Mutating a nanobody against a DUF2007 protein

The starting design is a nanobody (VHH) modelled against the helices and acidic C-terminal tail of a DUF2007 domain-containing protein from Saprospiraceae. All structures here, and the effects of all mutations, are computed predictions rather than measurements.

Target sequence: MEGWKKIMTIKDNYLAELKRVFLSKNGIDAMLMSKSQESIKFSLNGIDLYVREGQFEIASILLFENEED

Starting nanobody: EVQLVESGGGVVQPGGSLRLSCAASGFTISSFSMYWYRQAAGIERELIASITRRGRIAYVDSVKGRFTISRDNSENTMYLQMNSLRAEDTGLYYCAANEPGRRYSPGGPLPDYWGQGTLVTVSS

Modelled complex:
């Protein structure tokens, strides 16, 4: 997708929405895309989380900060 | 108790520079992840710069190359050097910190501690 960069794939649709909302509260534009035919609730292949390219690095810090410890 | 106090805001012409300070007390800044946010009128606040406990730094592209986050552990203070300021940089600037060892909920909370903000106005 033009202007957007995939930052992670999430299997749980509620967790995916929680992460999208968390990013939004930090002023980071985020979008969810199902890998399969329209159904976000059908998560066998996961749900891709995208952010704007210009926010990718800072979004990565927010999402993966605890993993660096 | 944890406190964060911002200073260094002011009025500056486009192309000018300002250095914001975030003085911390009640914790050692090298033990926390720390952040700069800004909020323009009528807009949700935006995370613009971060420095992790290990010193990993990130910026939004709109400030990258112009703003520099740093910290001075001996003064227990974080800084934001802002160069080549533009009118769109006008806003209230906040520092924030996350407590070490605290686990986020799955979506993640906003930072635990916030300063009061310091106003930056870039006007021609």
């Amino acid at each position: 997708m033009e202007g957007w960069k995939k930052i992670m794939t999430i299997k749980d649709n509620y967790l995916a929405e929680l992460k999208r909302v968390f990013l939004s509260k930090n002023g980071i534009d985020a979008m969810l895309m199902s890998k399969s035919q329209e159904s976000i609730k059908f998560s066998l292949n996961g749900i891709d989380l995208y952010v704007r390219e210009g926010q990718f690095e800072i979004a990565s810090i927010l999402l993966f900060e605890n993993e660096e410890d | 108790e944890v406190q964060l106090v911002e200073s260094g805001g002011g009025v500056v012409q486009p192309g000018g520079s300002l250095r914001l300070s975030c003085a911390a007390s009640g914790f050692t800044i090298s033990s926390f992840s720390m952040y700069w946010y800004r909020q323009a009128a009528g807009i949700e606040r935006e995370l613009i710069a971060s420095i992790t406990r290990r010193g990993r730094i990130a910026y939004v592209d709109s400030v990258k190359g112009r703003f520099t986050i740093s910290r001075d552990n001996s003064e227990n203070t974080m800084y934001l050097q802002m160069n080549s300021l533009r009118a769109e940089d006008t806003g209230l600037y906040y520092c924030a910190a996350n407590e070490p060892g605290r686990r986020y909920s799955p979506g993640g909370p906003l930072p635990d501690y916030w300063g009061q903000g310091t106003l930056v106005t870039v006007s021609s």

Numbering is sequential along each chain, not by an antibody scheme, and residues are the nanobody's unless marked as the target's.

The framework supplies much of the starting interface. Y37 and the L47 backbone hydrogen-bond to target N26, L47 and V60 rest against target I58, and K64 forms a salt bridge with target E57. In CDR1, S33 and Y35 hydrogen-bond to target E65. In CDR2, A58 lies against target E57 and I58, T52 and R56 meet target I61, and R53, R54 and R56 reach the target's tail at E68 and D69. In CDR3, P106 sits against target L18.

1. Q: What does T52→M + G108→I + L110→Y do to the starting design?

A: Predicted binding is about unchanged. M52 keeps the contact with target I61 and adds target E65. Y110 rests against target F22 and hydrogen-bonds to target E65, where leucine only skimmed the surface. I108 finds no steady partner, and R56 stops packing against target E68. The new contacts bring no net gain, so the starting design stays.

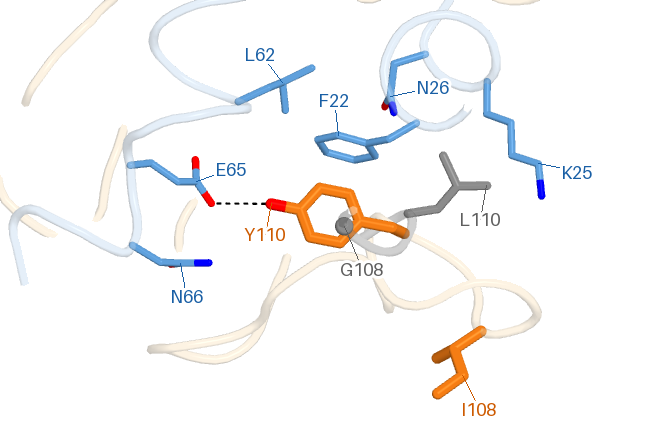
L110→Y and G108→I, with old side chains in gray, new ones in orange, and target F22, K25, N26, L62, E65 and N66 in blue. Dashes in these pictures mark polar contacts in a single prediction; a bond that most other predictions lack is treated as absent in the text.

2. Q: How does A58→I fare?

A: This design is a poorer predicted binder and is dropped. Alanine fits against target E57 and I58, whereas the isoleucine design cannot be placed reliably. A branched side chain may crowd the helix, though there are no dependable contacts to confirm it.

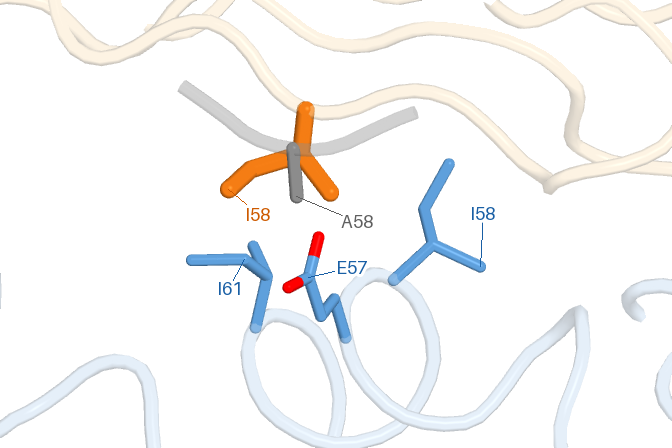
A58→I beside target E57, I58 and I61.

3. Q: What follows from S33→N in CDR1?

A: Predicted binding is improved, making this the best design so far. Serine's hydrogen bond to target E65 gives way to asparagine lying against the same residue, while R56 loses its packing with target E68. The longer polar side chain may fit this spot better, but the contacts do not clearly explain the gain.

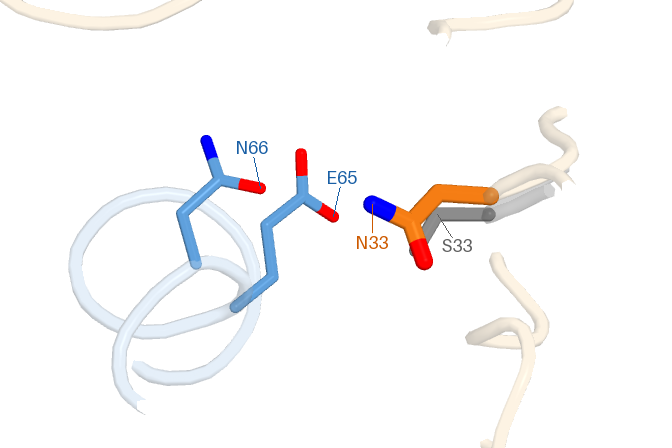
S33→N with target E65 and N66.

4. Q: With N33 in place, what does R54→L do?

A: The design is less likely to bind, by the model, so arginine stays. R54 only grazes target E68 and D69, and leucine grazes just the former. Elsewhere, L110 loses its packing against target F22. Such faint contacts at position 54 leave the cause uncertain.

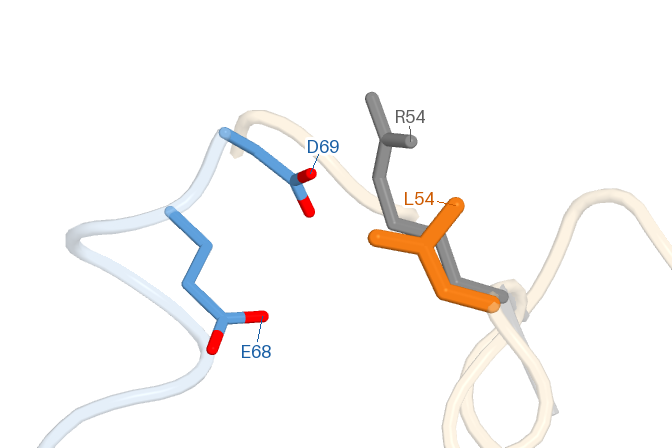
R54→L near target E68 and D69.

5. Q: What comes of N98→K + Y104→R + P109→A in CDR3?

A: This is a better predicted binder, and all three mutations are carried forward. K98 loses asparagine's light contact with target E65 and N66. R104 brushes target D69, where tyrosine had no steady partner. Proline skimmed target F22, L62, E65 and N66, and A109 retains only the touch on target F22. Added positive charge near the acidic tail or a less constrained loop could help, but no single mutation can be credited.

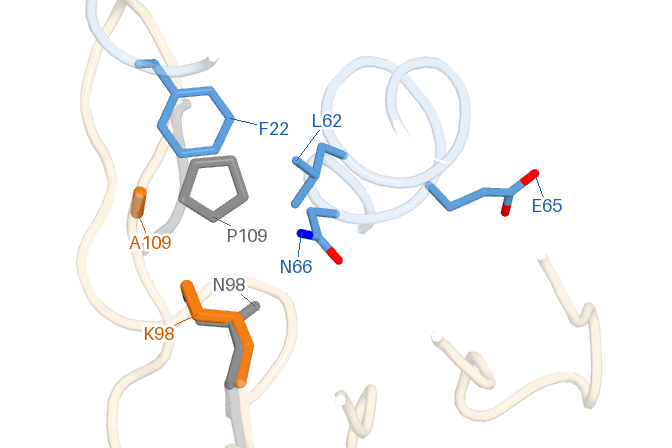
P109→A and N98→K with target F22, L62, E65 and N66.

6. Q: How does this new best design respond to R54→Y?

A: Predicted binding stays about level, and the mutation is not kept. Neither arginine nor tyrosine holds a steady target contact here, which may be why the exchange is tolerated. A new hydrogen bond from the Y59 backbone to target E57 brings no evident benefit.

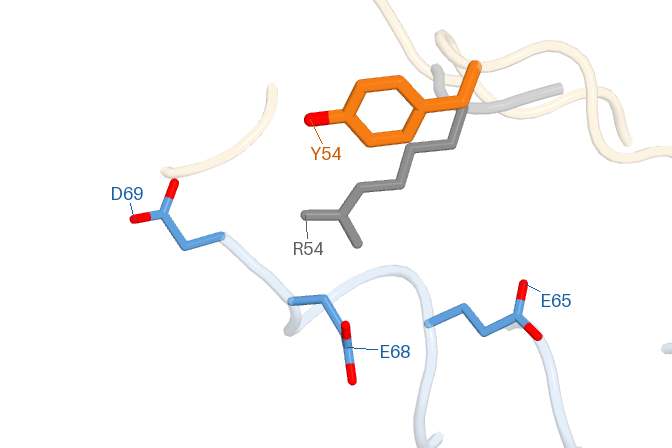
R54→Y with target E65, E68 and D69.

7. Q: What is the effect of N33→S + P106→G + A109→P?

A: Predicted binding is greatly reduced, and design 5 remains the best so far. Position 33 switches its hydrogen bond from target N66 to target E65, which Y35 now also bonds. G106 still brushes target L15 and L18 but loses target K19, and position 109 still skims target F22. Undoing two mutations from earlier gains may account for the drop, as may a looser loop with glycine at 106.

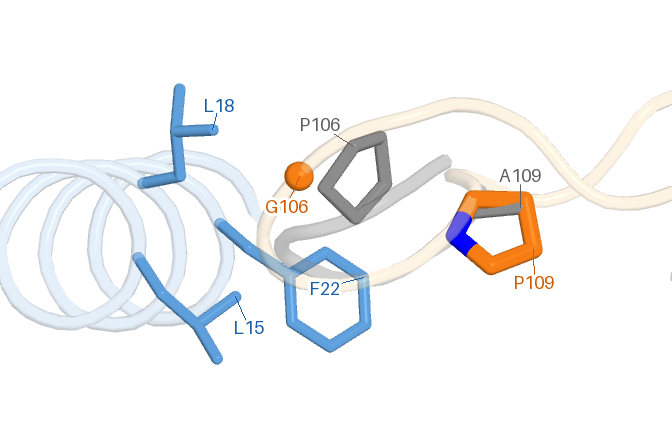
P106→G and A109→P near target L15, L18 and F22.

8. Q: What happens with R54→N + A58→W + G107→M?

A: The design is a far poorer predicted binder and is set aside. Beforehand, A58 nestles against target E57, I58 and I61, G107 lightly touches target L15, L18, K19 and F22, and R54 has no steady partner. Afterward, the model finds no reliable arrangement of the complex. Crowding by tryptophan would agree with design 2, although the other mutations may contribute.

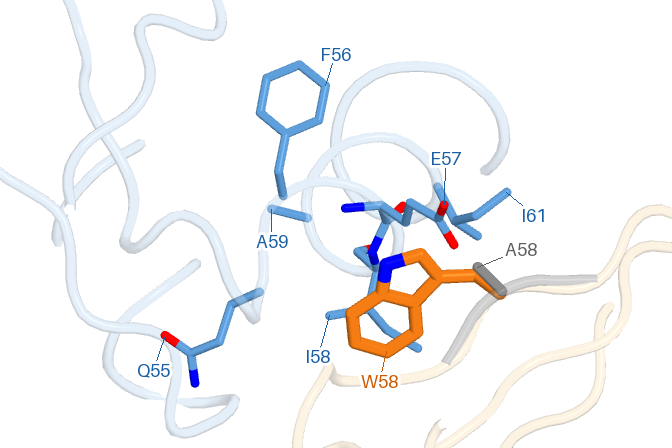
A58→W, laid onto the earlier design's pose, with target Q55, F56, E57, I58, A59 and I61.

9. Q: How does R54→Q + G108→Q + A109→G compare with the best design so far?

A: By the model it is much less likely to bind, so it is dropped. Q54 gains a hydrogen bond to target E68, Q108 loses glycine's faint contact with target F22, and G109 grazes that residue as alanine did. Y35 and K98 engage target E65 and the Y59 backbone bonds to target E57, while R56 leaves target I61. An altered CDR3 shape or the lost packing may outweigh the new polar contacts.

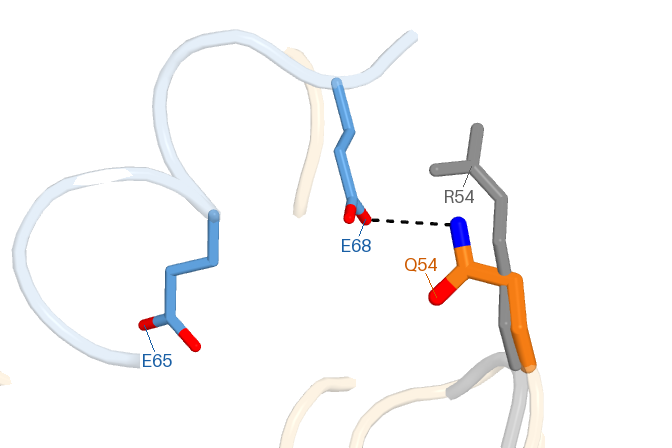
R54→Q with target E65 and E68.

10. Q: What does A58→F do on its own?

A: Predicted binding falls sharply, and alanine stays. Of alanine's partners, target E57, I58 and I61, phenylalanine keeps only the last. R56 also comes away from target I61, though Y35 and K98 gain polar contacts with target E65. The ring probably needs more room than this close approach to the helix allows.

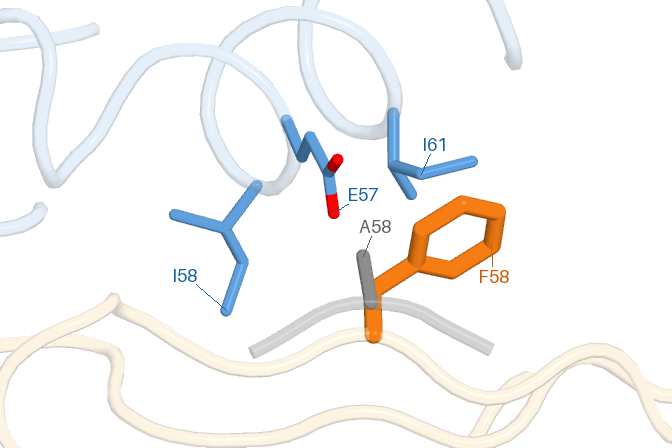
A58→F beside target E57, I58 and I61.

11. Q: What about K98→V?

A: The design is about as likely to bind, by the model, and lysine is retained. Valine rests against target N66, whereas lysine has no steady contact, and S50 settles against target I58. A positive charge at 98 therefore seems dispensable.

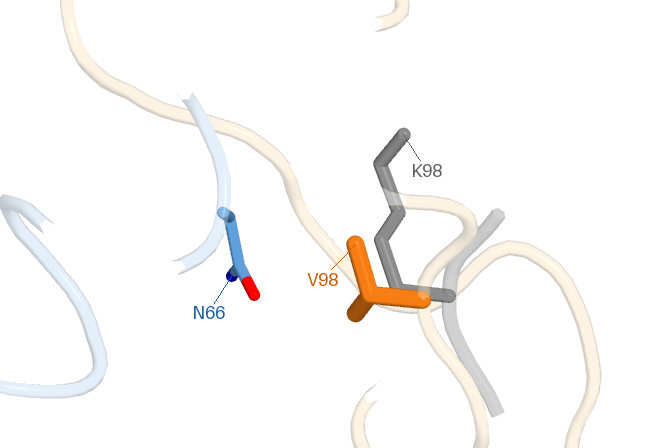
K98→V next to target N66.

12. Q: What is the result of Y59→F?

A: Predicted binding is essentially unchanged, so tyrosine stays. Both rings make only glancing contact with target E57 and I58, suggesting that the hydroxyl contributes little.

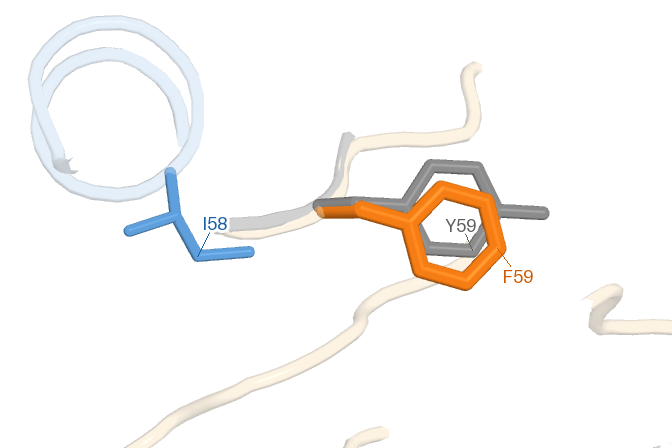
Y59→F next to target I58.

13. Q: How does Y35→I in CDR1 turn out?

A: It gives a poorer predicted binder and is not kept. Tyrosine hydrogen-bonds to target N66, which the shorter, nonpolar isoleucine hardly reaches. K98 and the G101 backbone pick up target N66, and S50 meets target I61 as R56 leaves it. These shifts apparently cannot replace tyrosine's reach and polar tip.

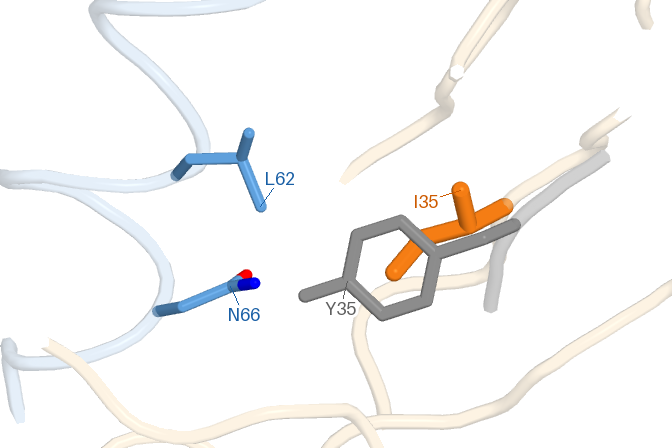
Y35→I with target L62 and N66.

14. Q: What does the model make of A58→L?

A: The design is far less likely to bind, by the model, and is discarded. Leucine keeps alanine's contacts with target E57 and I61 but loses target I58. As with isoleucine and phenylalanine, extra bulk seems to spoil the fit, even beside hydrophobic target residues.

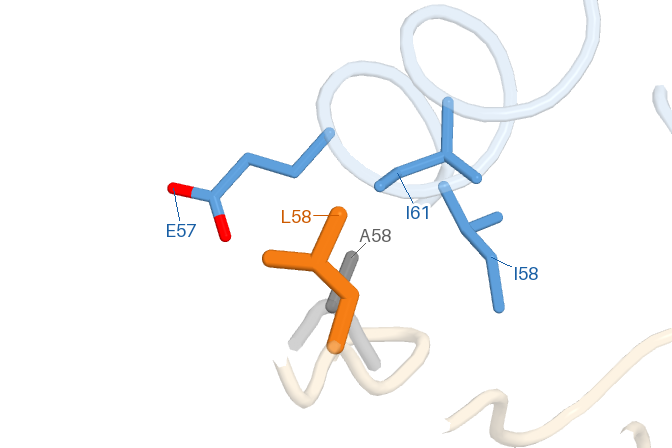
A58→L beside target E57, I58 and I61.

15. Q: What changes with G108→N?

A: Predicted binding is much the same, and glycine stays. Where glycine merely brushes target F22, asparagine lies against it and hydrogen-bonds to target K19 and the backbone of target L62. Y35 and K98 also engage target E65, and the Y59 backbone bonds to target E57. The contacts do not explain the lack of gain.

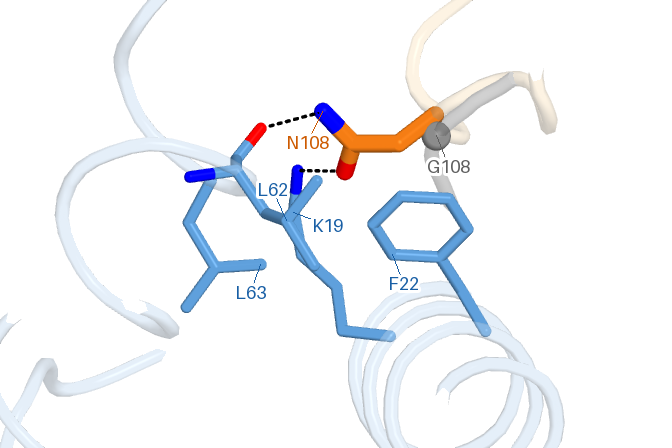
G108→N among target K19, F22, L62 and L63.

16. Q: What does the charge reversal R54→E do?

A: It gives a comparable predicted binder, leaving design 5 the best so far. Neither side chain contacts the target steadily, which may be why a negative charge is tolerated near the acidic tail. N33 and Y35 gain contacts with target E65, while T52 loses target I61.

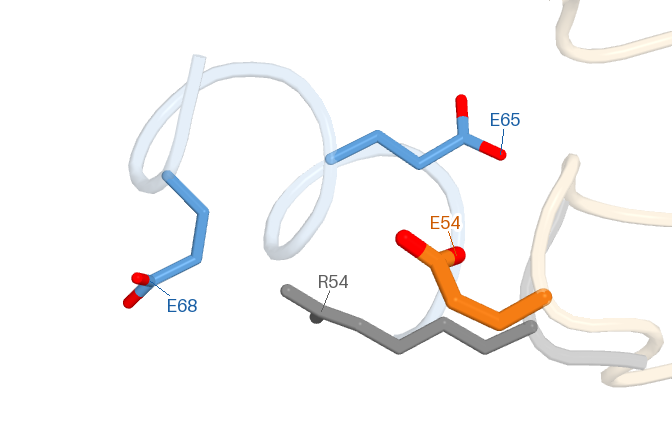
R54→E with target E65 and E68.

17. Q: How does E99→N in CDR3 fare?

A: Predicted binding is improved, and the mutation is kept. Neither residue at 99 has a steady target contact, but hydrogen bonds appear elsewhere: N33 to the backbone of target E65, the P100 backbone to that of target E68, and the S105 backbone to target E67. Removing a negative charge plausibly lets the acidic tail settle along CDR3.

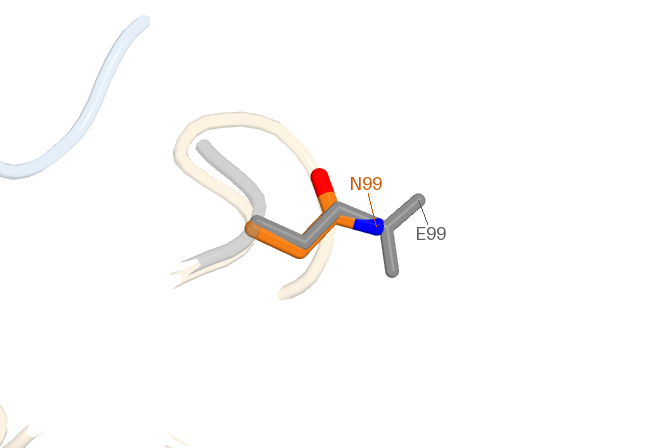
E99→N, with no target residue close enough to be drawn.

Design 17 is the best overall. It carries S33→N + N98→K + E99→N + Y104→R + P109→A and is a far better predicted binder than the start, with a confidently modelled interface.

Final nanobody: EVQLVESGGGVVQPGGSLRLSCAASGFTISSFNMYWYRQAAGIERELIASITRRGRIAYVDSVKGRFTISRDNSENTMYLQMNSLRAEDTGLYYCAAKNPGRRRSPGGALPDYWGQGTLVTVSS

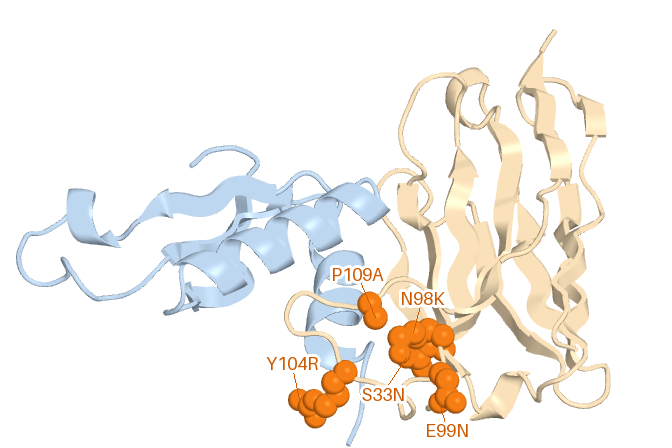
The whole final complex, with the target pale blue, the nanobody pale orange and side chains that differ from the start as orange spheres.

The predictions favor a binder that lies close against this target's helices and offers polar partners to its tail. In the final model, L47, T52, R56, A58 and V60 cover the hydrophobic patch of target I58, I61 and L62. Y37 bonds to target N26, K64 pairs with target E57, and L110 rests on target F22 and K25. Most of these positions are never varied alone, so their roles are inferred from the structure. The clearest preference is for a small side chain at 58, where every design with something larger than alanine is a poorer predicted binder.

Toward the tail, the predictions favor asparagine at 33 and tyrosine at 35, which hydrogen-bond to target E65 and N66. They also favor a neutral asparagine over glutamate at 99, in a CDR3 whose backbone bonds to target N66, E67 and E68. R104 and A109 belong to a favorable combination, though neither is tested alone. R53 and R54 end up in salt bridges with target E68, yet position 54 tolerates tyrosine or glutamate in design 5, while leucine reduces predicted binding in design 3.

By the model, the things to avoid are bulk at 58, a shorter nonpolar residue at 35 and an acidic residue at 99. Glycine at 106 or 109 also deserves caution, although each appears only alongside other mutations. Extra contacts do not by themselves make a better predicted binder.